User: The target is the addiction module toxin RelE from Bacteroidota: MKKDETYREIIFTEEFEQFLNQLDNKIKNKYDDAIVLLRGTYVLNTKFVKKIVGVDQLYELRISIGYNEYRSIIFSIDHDNIIQATKLILLNGFLKKGTKDYRKEIKNAINILKRL

The starting nanobody is: QVQLVESGGGVVQPGRSLRLSCAASGFSFKLFSMGWYRQAPGKQRELVASISPNGGSTNYADSVKGRFTISRDNSKNTMYLQMNSLKPEDTAVYYCAKILSTLRGLDVPYWGQGTQVTVSS

Backbone model:
Amino acid sequence: MKKDETYREIIFTEEFEQFLNQLDNKIKNKYDDAIVLLRGTYVLNTKFVKKIVGVDQLYELRISIGYNEYRSIIFSIDHDNIIQATKLILLNGFLKKGTKDYRKEIKNAINILKRL
Amino acid sequence: QVQLVESGGGVVQPGRSLRLSCAASGFSFKLFSMGWYRQAPGKQRELVASISPNGGSTNYADSVKGRFTISRDNSKNTMYLQMNSLKPEDTAVYYCAKILSTLRGLDVPYWGQGTQVTVSS
């Protein structure tokens, strides 16, 4: 039985934590708040967390500030549907600069997952 | 760079109280579970109390239940341990710890320098 009003345990990789700790304070605060929501909000909307097509159990966390769009790749350990998931891994984080860069970062996240 | 700085230790008589503080910096404090550990001379370091990121879940060693209270203030990046009804057996160096969830369970990669608590008549 769970007493701390959260739905999901979040595991941070070293790569993700290094990314998070190097962000400017404004972006870092928005990321921190997003992670709190990811833990404690049962229904997650697709503007916030979106399934990655073509790779099972992968999702992207989406954070925008100004013209900058940040992404983090999430692996859902225990369910295909992230809403039902209780254990998530945050694999990496990056500023999205284009489609080619985005696909590279997805591959990087999969490589991180394989080494866990 | 993760920094954890304990304070509030001292020498007190049995039955008295102390409040320990841990000031944290270099990481997103509100995202991590935190803990107090202690190490008495000649003994292994042991968990005293832990607290979830939002403070909603706490855990205590049996030897301190009912006497110690862990808390945190995420706006100040600070964790506390209120220690009441102190006993000589509580004499130890008390350490603040950042606790990580991993695929294999919990890990403690970062410790403070410790603060001495001595309970003697």

Structures and effects on binding alike come from computed models of the complex, not from measurement. What does I99->D/L106->Q do to the nanobody?

Advisor: Predicted affinity falls sharply, and the starting design remains the baseline. Neither CDR3 residue has a steady target contact, yet the mutant cannot be placed reliably on RelE. Contacts don't explain this, though the original hydrophobic side chains may support the loop's shape.

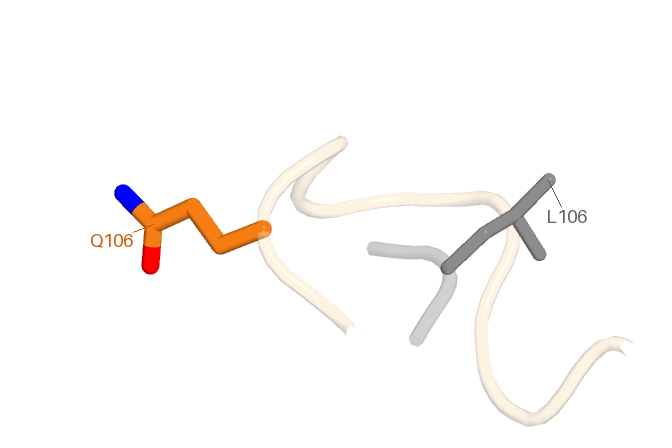
L106->Q is overlaid on the baseline pose, old side chain gray and new orange, with no target residue (blue in other close-ups) near enough to draw. The close-ups each come from a single predicted structure, whose polar contacts are dashed; the text goes by what most predictions agree on, which may be fewer bonds.

User: What about G26->A/S28->F/S101->M?

Advisor: Predicted affinity falls steeply. In CDR1, G26 grazes target N21 and S28 hydrogen-bonds to target K28 and D32, while S101 in CDR3 hydrogen-bonds to target E9. The mutant has no dependable pose, possibly because bulky nonpolar groups replace both serine hydroxyls beside charged partners.

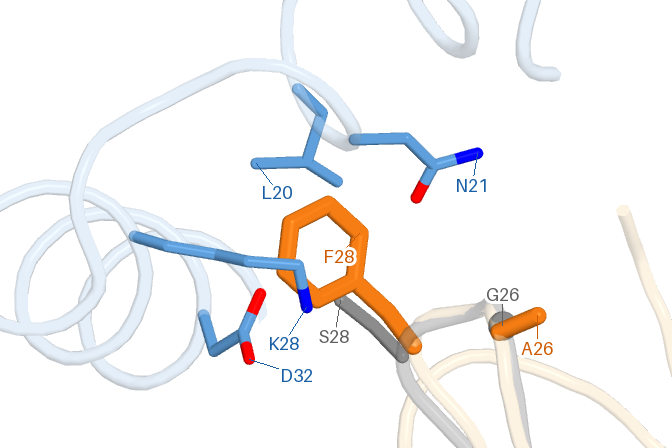
S28->F/G26->A is overlaid on the baseline pose beside target L20, N21, K28 and D32.

User: And L31->E/P53->D?

Advisor: There is a large fall in predicted affinity, with no clear binding mode. L31 in CDR1 nestles against target F12, D32 and I35, and P53 in CDR2 brushes target R39. A carboxylate at 31 probably suits neither the hydrophobic neighbors nor the acidic one, although D53 may contribute too.

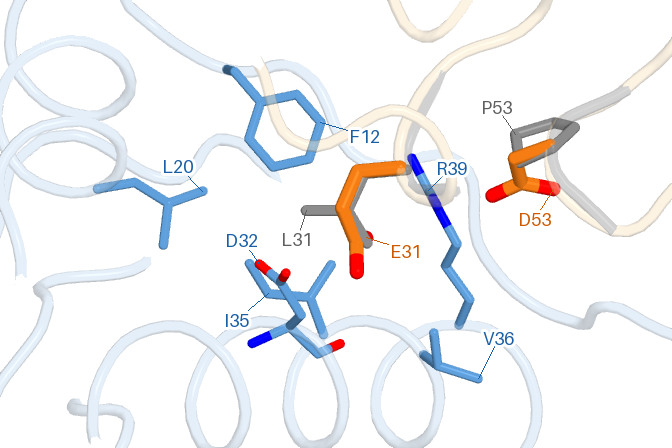
L31->E/P53->D is overlaid on the baseline pose near target F12, D32, I35 and R39.

User: How does S28->I/T102->Y fare?

Advisor: Its predicted affinity falls far below the baseline's, and its placement is uncertain. Isoleucine cannot supply the side-chain hydrogen bonds from S28 to target K28 and D32. T102 in CDR3 only skims target I11, where a tyrosine might be too large.

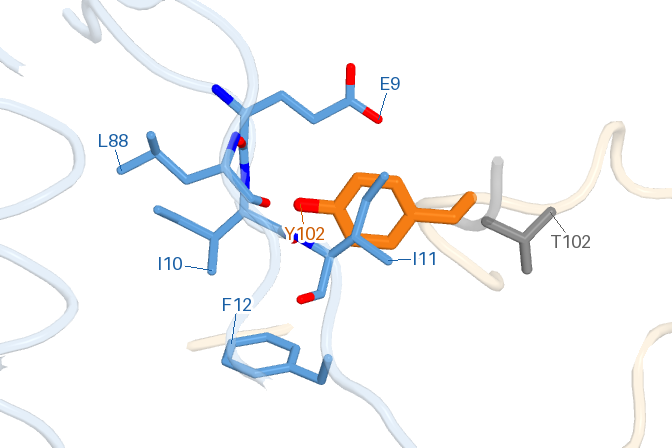
T102->Y is overlaid on the baseline pose beside target E9, I10, I11 and F12.

User: What happens with F27->W/F32->H?

Advisor: Predicted affinity falls. In CDR1, F27 lightly touches target E17, N21 and K28, while F32 rests against target F12. No reliable pose emerges for the mutant. The smaller, more polar histidine may pack less well, or tryptophan may crowd the loop.

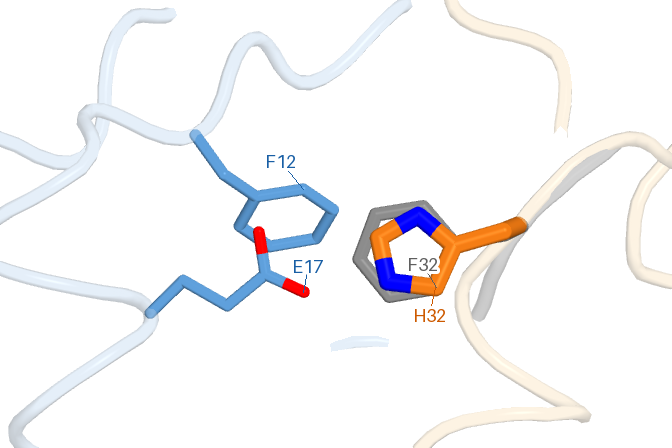
F32->H is overlaid on the baseline pose with target F12 and E17.

User: And S57->N/L103->F?

Advisor: Predicted affinity falls a long way, leaving no convincing pose. S57 in CDR2 lies against target D4, and L103 in CDR3 against target I11 and L116. Phenylalanine is still hydrophobic, so any harm at 103 is likely a matter of shape, but the two mutations cannot be separated.

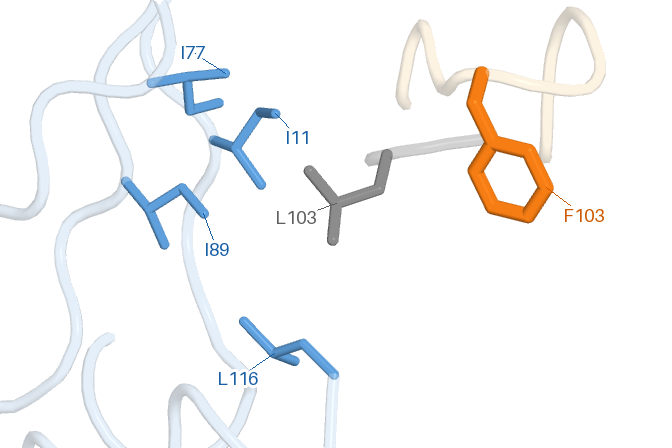
L103->F is overlaid on the baseline pose among target I11, I77, I89 and L116.

User: What does N54->S/P109->D give?

Advisor: It gives a steep fall in predicted affinity and an unresolved pose. N54 in CDR2 only grazes target D4 and E5, and P109 in CDR3 has no steady contact, so the interface offers little explanation. Replacing a rigid proline could alter how CDR3 sits.

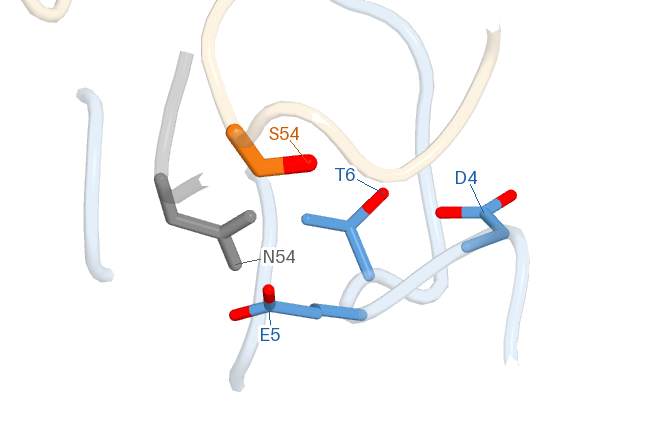
N54->S is shown with target D4, E5 and T6.

User: How about F32->Y/S33->A?

Advisor: Predicted affinity rises, and this mutant becomes the baseline. Y32 keeps the ring packing against target F12 and now also touches and hydrogen-bonds to target E17. Binder position 33 has no steady contact before or after. The added hydroxyl, well suited to a carboxylate partner, is the likelier cause, though A33 could help indirectly.

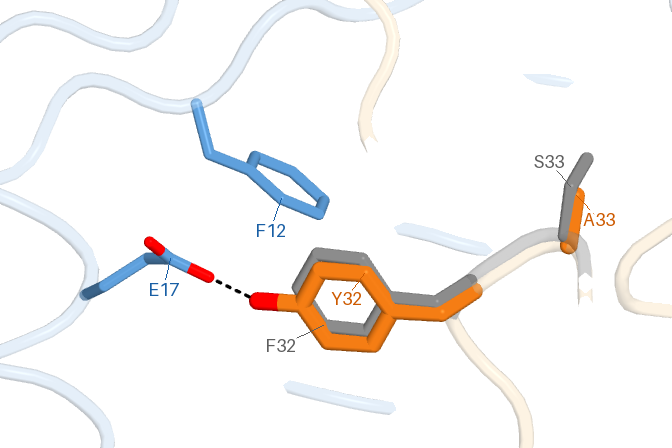
F32->Y/S33->A is shown with target F12 and E17.

User: What about Y32->F/P53->V/L103->V?

Advisor: Predicted affinity falls heavily, and the mutant has no trustworthy pose. Returning to F32 removes the hydroxyl that bonds to target E17. The shorter valine at 103 may also struggle to reach target I11, and losing P53 could reshape CDR2 near target R39.

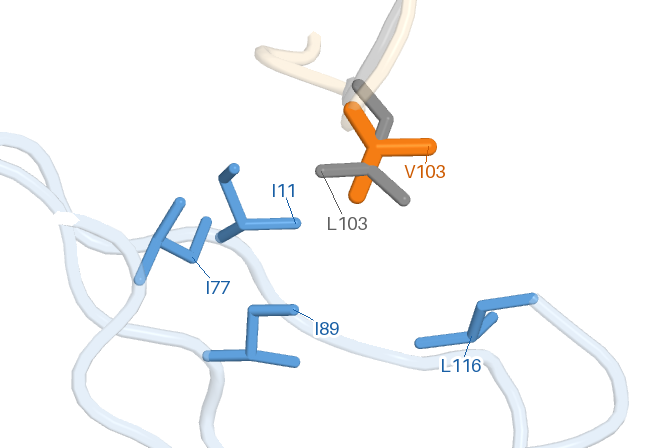
L103->V is shown among target I11, I77, I89 and L116.

User: And K30->N/L31->K?

Advisor: The fall in predicted affinity is large. K30 in CDR1 leans on target D32 and forms a salt bridge with target D33, which neutral asparagine cannot do. Lysine at 31 would bring a charge to where leucine meets target F12 and I35. Either could explain why no settled pose appears.

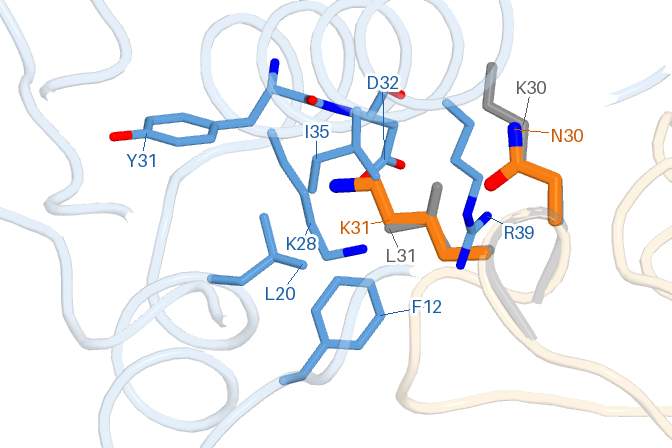
L31->K/K30->N is overlaid on the baseline pose near target F12, D32, I35 and R39.

User: What comes of S28->N/L31->F/L103->F?

Advisor: Predicted affinity falls sharply, with the binding mode left unclear. Each mutation enlarges a contacting side chain: S28 at target K28 and D32, L31 at target F12 and I35, and L103 at target I11. Polarity is broadly preserved, which suggests that fit matters at one or more of these sites.

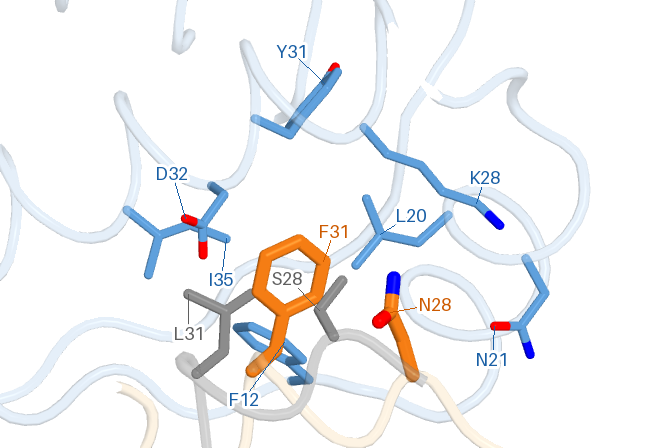
L31->F/S28->N is shown with target F12, K28, D32 and I35.

User: And L31->F/Y32->I/L103->R?

Advisor: Here predicted affinity falls steeply, and no firm placement results. Isoleucine lacks both the ring and the hydroxyl that Y32 presents to target F12 and E17. Arginine would put a charge beside hydrophobic target I11, and F31 may be too bulky for leucine's place. Their separate shares are unknown.

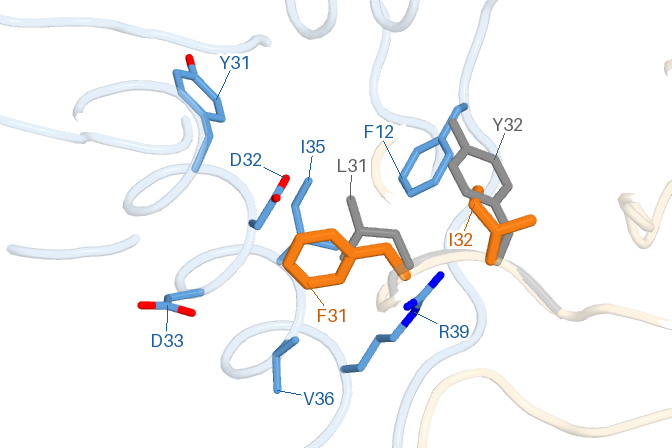
L31->F/Y32->I is overlaid on the baseline pose near target F12, D32, I35 and R39.

User: What does S28->G/P53->L do?

Advisor: It makes predicted affinity fall greatly, without a reliable pose. Glycine has no side chain to bond with target K28 or D32, and leucine replaces the proline that brushes target R39. Both mutations could also make their loops more flexible.

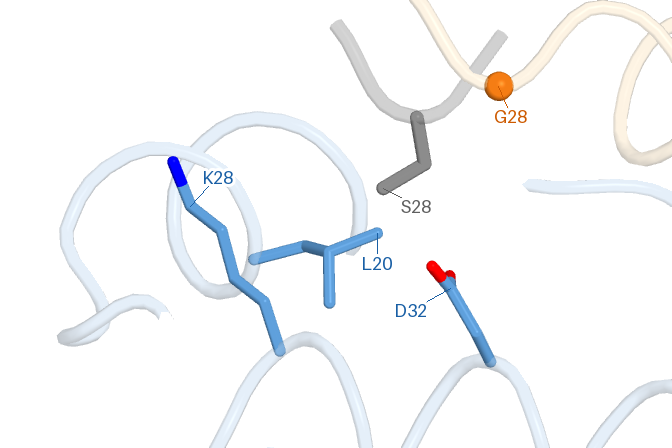
S28->G is shown with target L20, K28 and D32.

User: How does N54->S/L100->K/D107->E fare?

Advisor: Predicted affinity rises, so all three mutations enter the baseline. L100 in CDR3 only grazes target E17, whereas K100 forms a salt bridge with it, packs against it and target F12, and hydrogen-bonds to the F12 backbone. A long, positively charged side chain seems to suit this acidic spot. Binder positions 54 and 107 have no steady contacts in either design, making K100 the probable, though not isolated, cause.

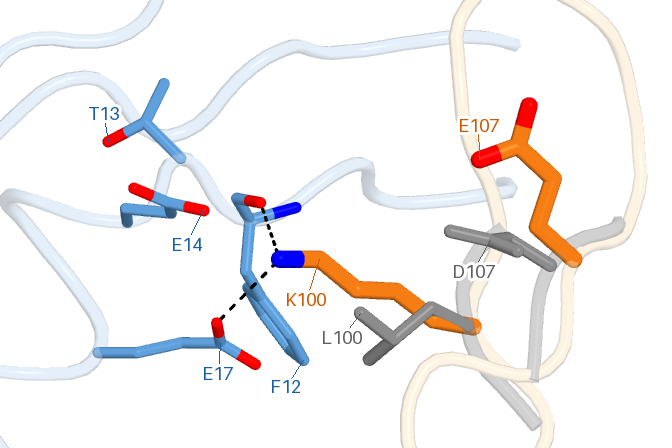
L100->K/D107->E is shown with target F12, T13, E14 and E17.

User: What about F27->S/Y32->K?

Advisor: Predicted affinity falls far, and the pose becomes uncertain. Lysine could in principle pair with target E17, but it gives up the ring that Y32 lays against target F12. F27 merely skims target N21 and K28, though it may help hold CDR1 in shape.

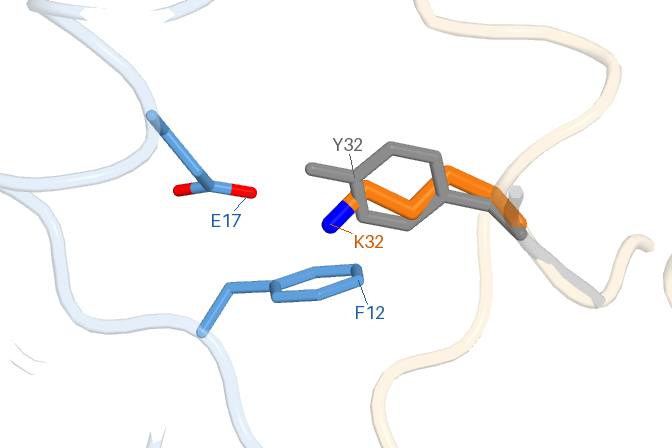
Y32->K is overlaid on the baseline pose with target F12 and E17.

User: And P53->Q/K98->H?

Advisor: Predicted affinity falls. Q53 packs against target R39, which proline only brushes, but in CDR3 the salt bridge from K98 to target E17 disappears, and H98 makes no steady contact. Histidine is shorter and mostly uncharged, and the lost charge pair plausibly outweighs the added packing.

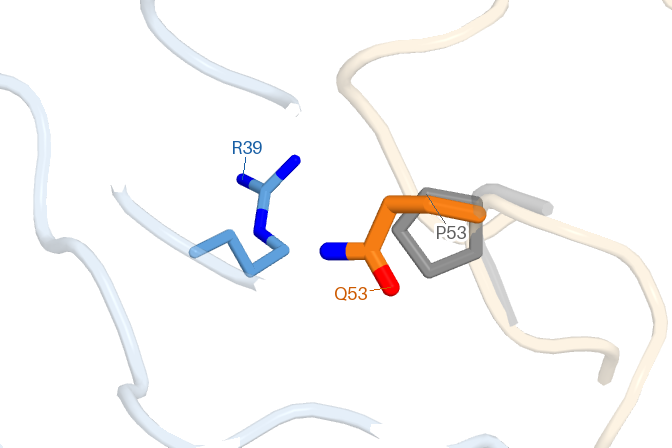
P53->Q is shown with target R39.

User: What happens with K30->R/S54->N?

Advisor: There is a rise in predicted affinity, making this the baseline. R30 retains the packing against target D32 and the salt bridge with target D33, and adds a hydrogen bond to the backbone of target N29. The restored N54 lightly touches target D4 and T6. Arginine's broad guanidinium group can serve several partners at once, which probably explains the gain, although the mutations come together.

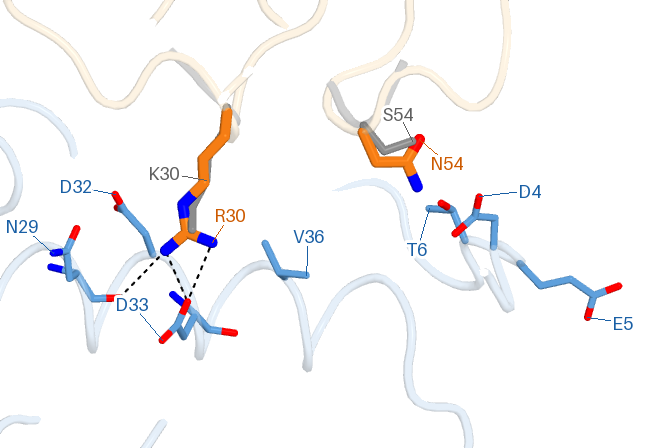
K30->R/S54->N is shown with target D4, T6, N29, D32 and D33.

User: How about G26->Q/S28->D/N54->Y?

Advisor: Predicted affinity falls sharply, and the mutant cannot be positioned with confidence. S28 hydrogen-bonds to target D32, so aspartate would likely set like charges side by side. G26 and N54 make only glancing contacts, with target N21 and with target D4 and T6 respectively, but larger residues there might crowd the interface.

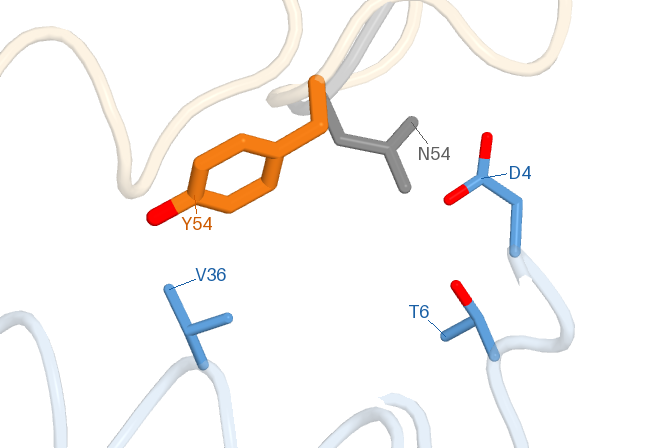
N54->Y is overlaid on the baseline pose near target D4, T6 and V36.

User: And R30->H/G55->W?

Advisor: Predicted affinity falls by a wide margin. H30 still rests against target D32 but loses the salt bridge to target D33 and the bond to the target N29 backbone. W55 in CDR2 gains just a faint touch on target D4, where glycine has no steady contact. The lost polar interactions seem the likeliest cause.

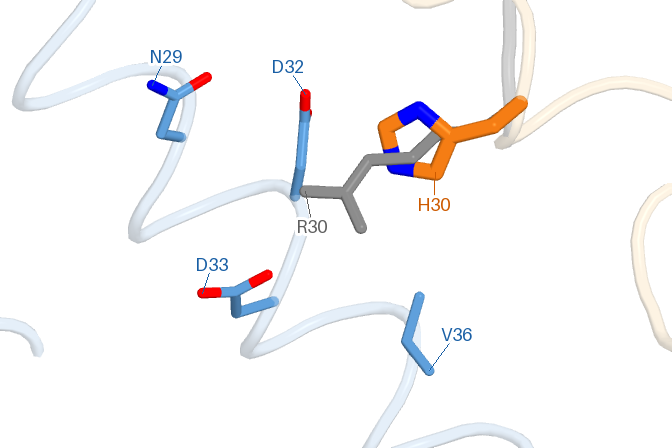
R30->H is shown with target N29, D32, D33 and V36.

User: Which design ranks highest overall?

Advisor: It is the baseline carrying K30->R/F32->Y/S33->A/L100->K/D107->E, with position 54 back at asparagine. Its predicted affinity is far above the starting design's, and its interface is modelled with confidence.

Its sequence is: QVQLVESGGGVVQPGRSLRLSCAASGFSFRLYAMGWYRQAPGKQRELVASISPNGGSTNYADSVKGRFTISRDNSKNTMYLQMNSLKPEDTAVYYCAKIKSTLRGLEVPYWGQGTQVTVSS

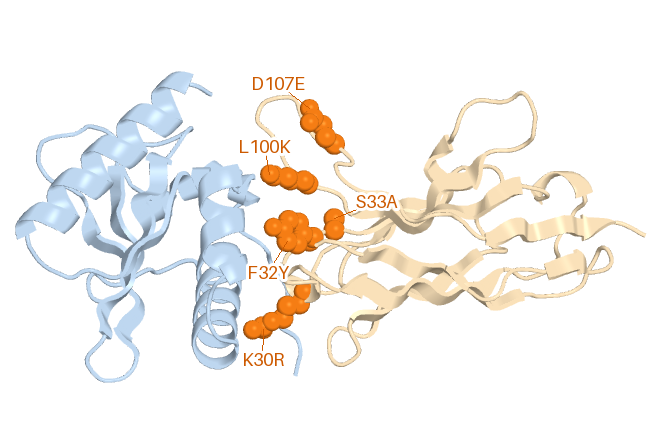
The whole complex is shown with the target pale blue, the binder pale orange and the side chains that differ from the start as orange spheres.

User: What does this target want from a binder?

Advisor: The predictions favor an interface carried by CDR1 and CDR3. In CDR1, they favor a small hydroxyl at 28 for target D32, arginine at 30 for target D33 and the N29 backbone, and leucine at 31 against target F12 and I35, with a backbone hydrogen bond to target R39. Tyrosine at 32 offers a ring to target F12 and a hydroxyl to target E17.

In CDR3, they favor lysines at 98 and 100 around target E17, serine at 101 for target E9, and leucine at 103 against target I11 and L116.

They disfavor mutants that replace S28, put charge or an aromatic ring at 31 or 103, lose the tyrosine at 32, or remove the positive charge at 30 or 98. Binder residues without steady contacts, such as I99, L106 and P109, also deserve caution. Because every mutant combines mutations, these single-position preferences are inferences. Together they point to closely fitted hydrophobic side chains, flanked by positive charges and hydroxyls that meet the target's acidic residues.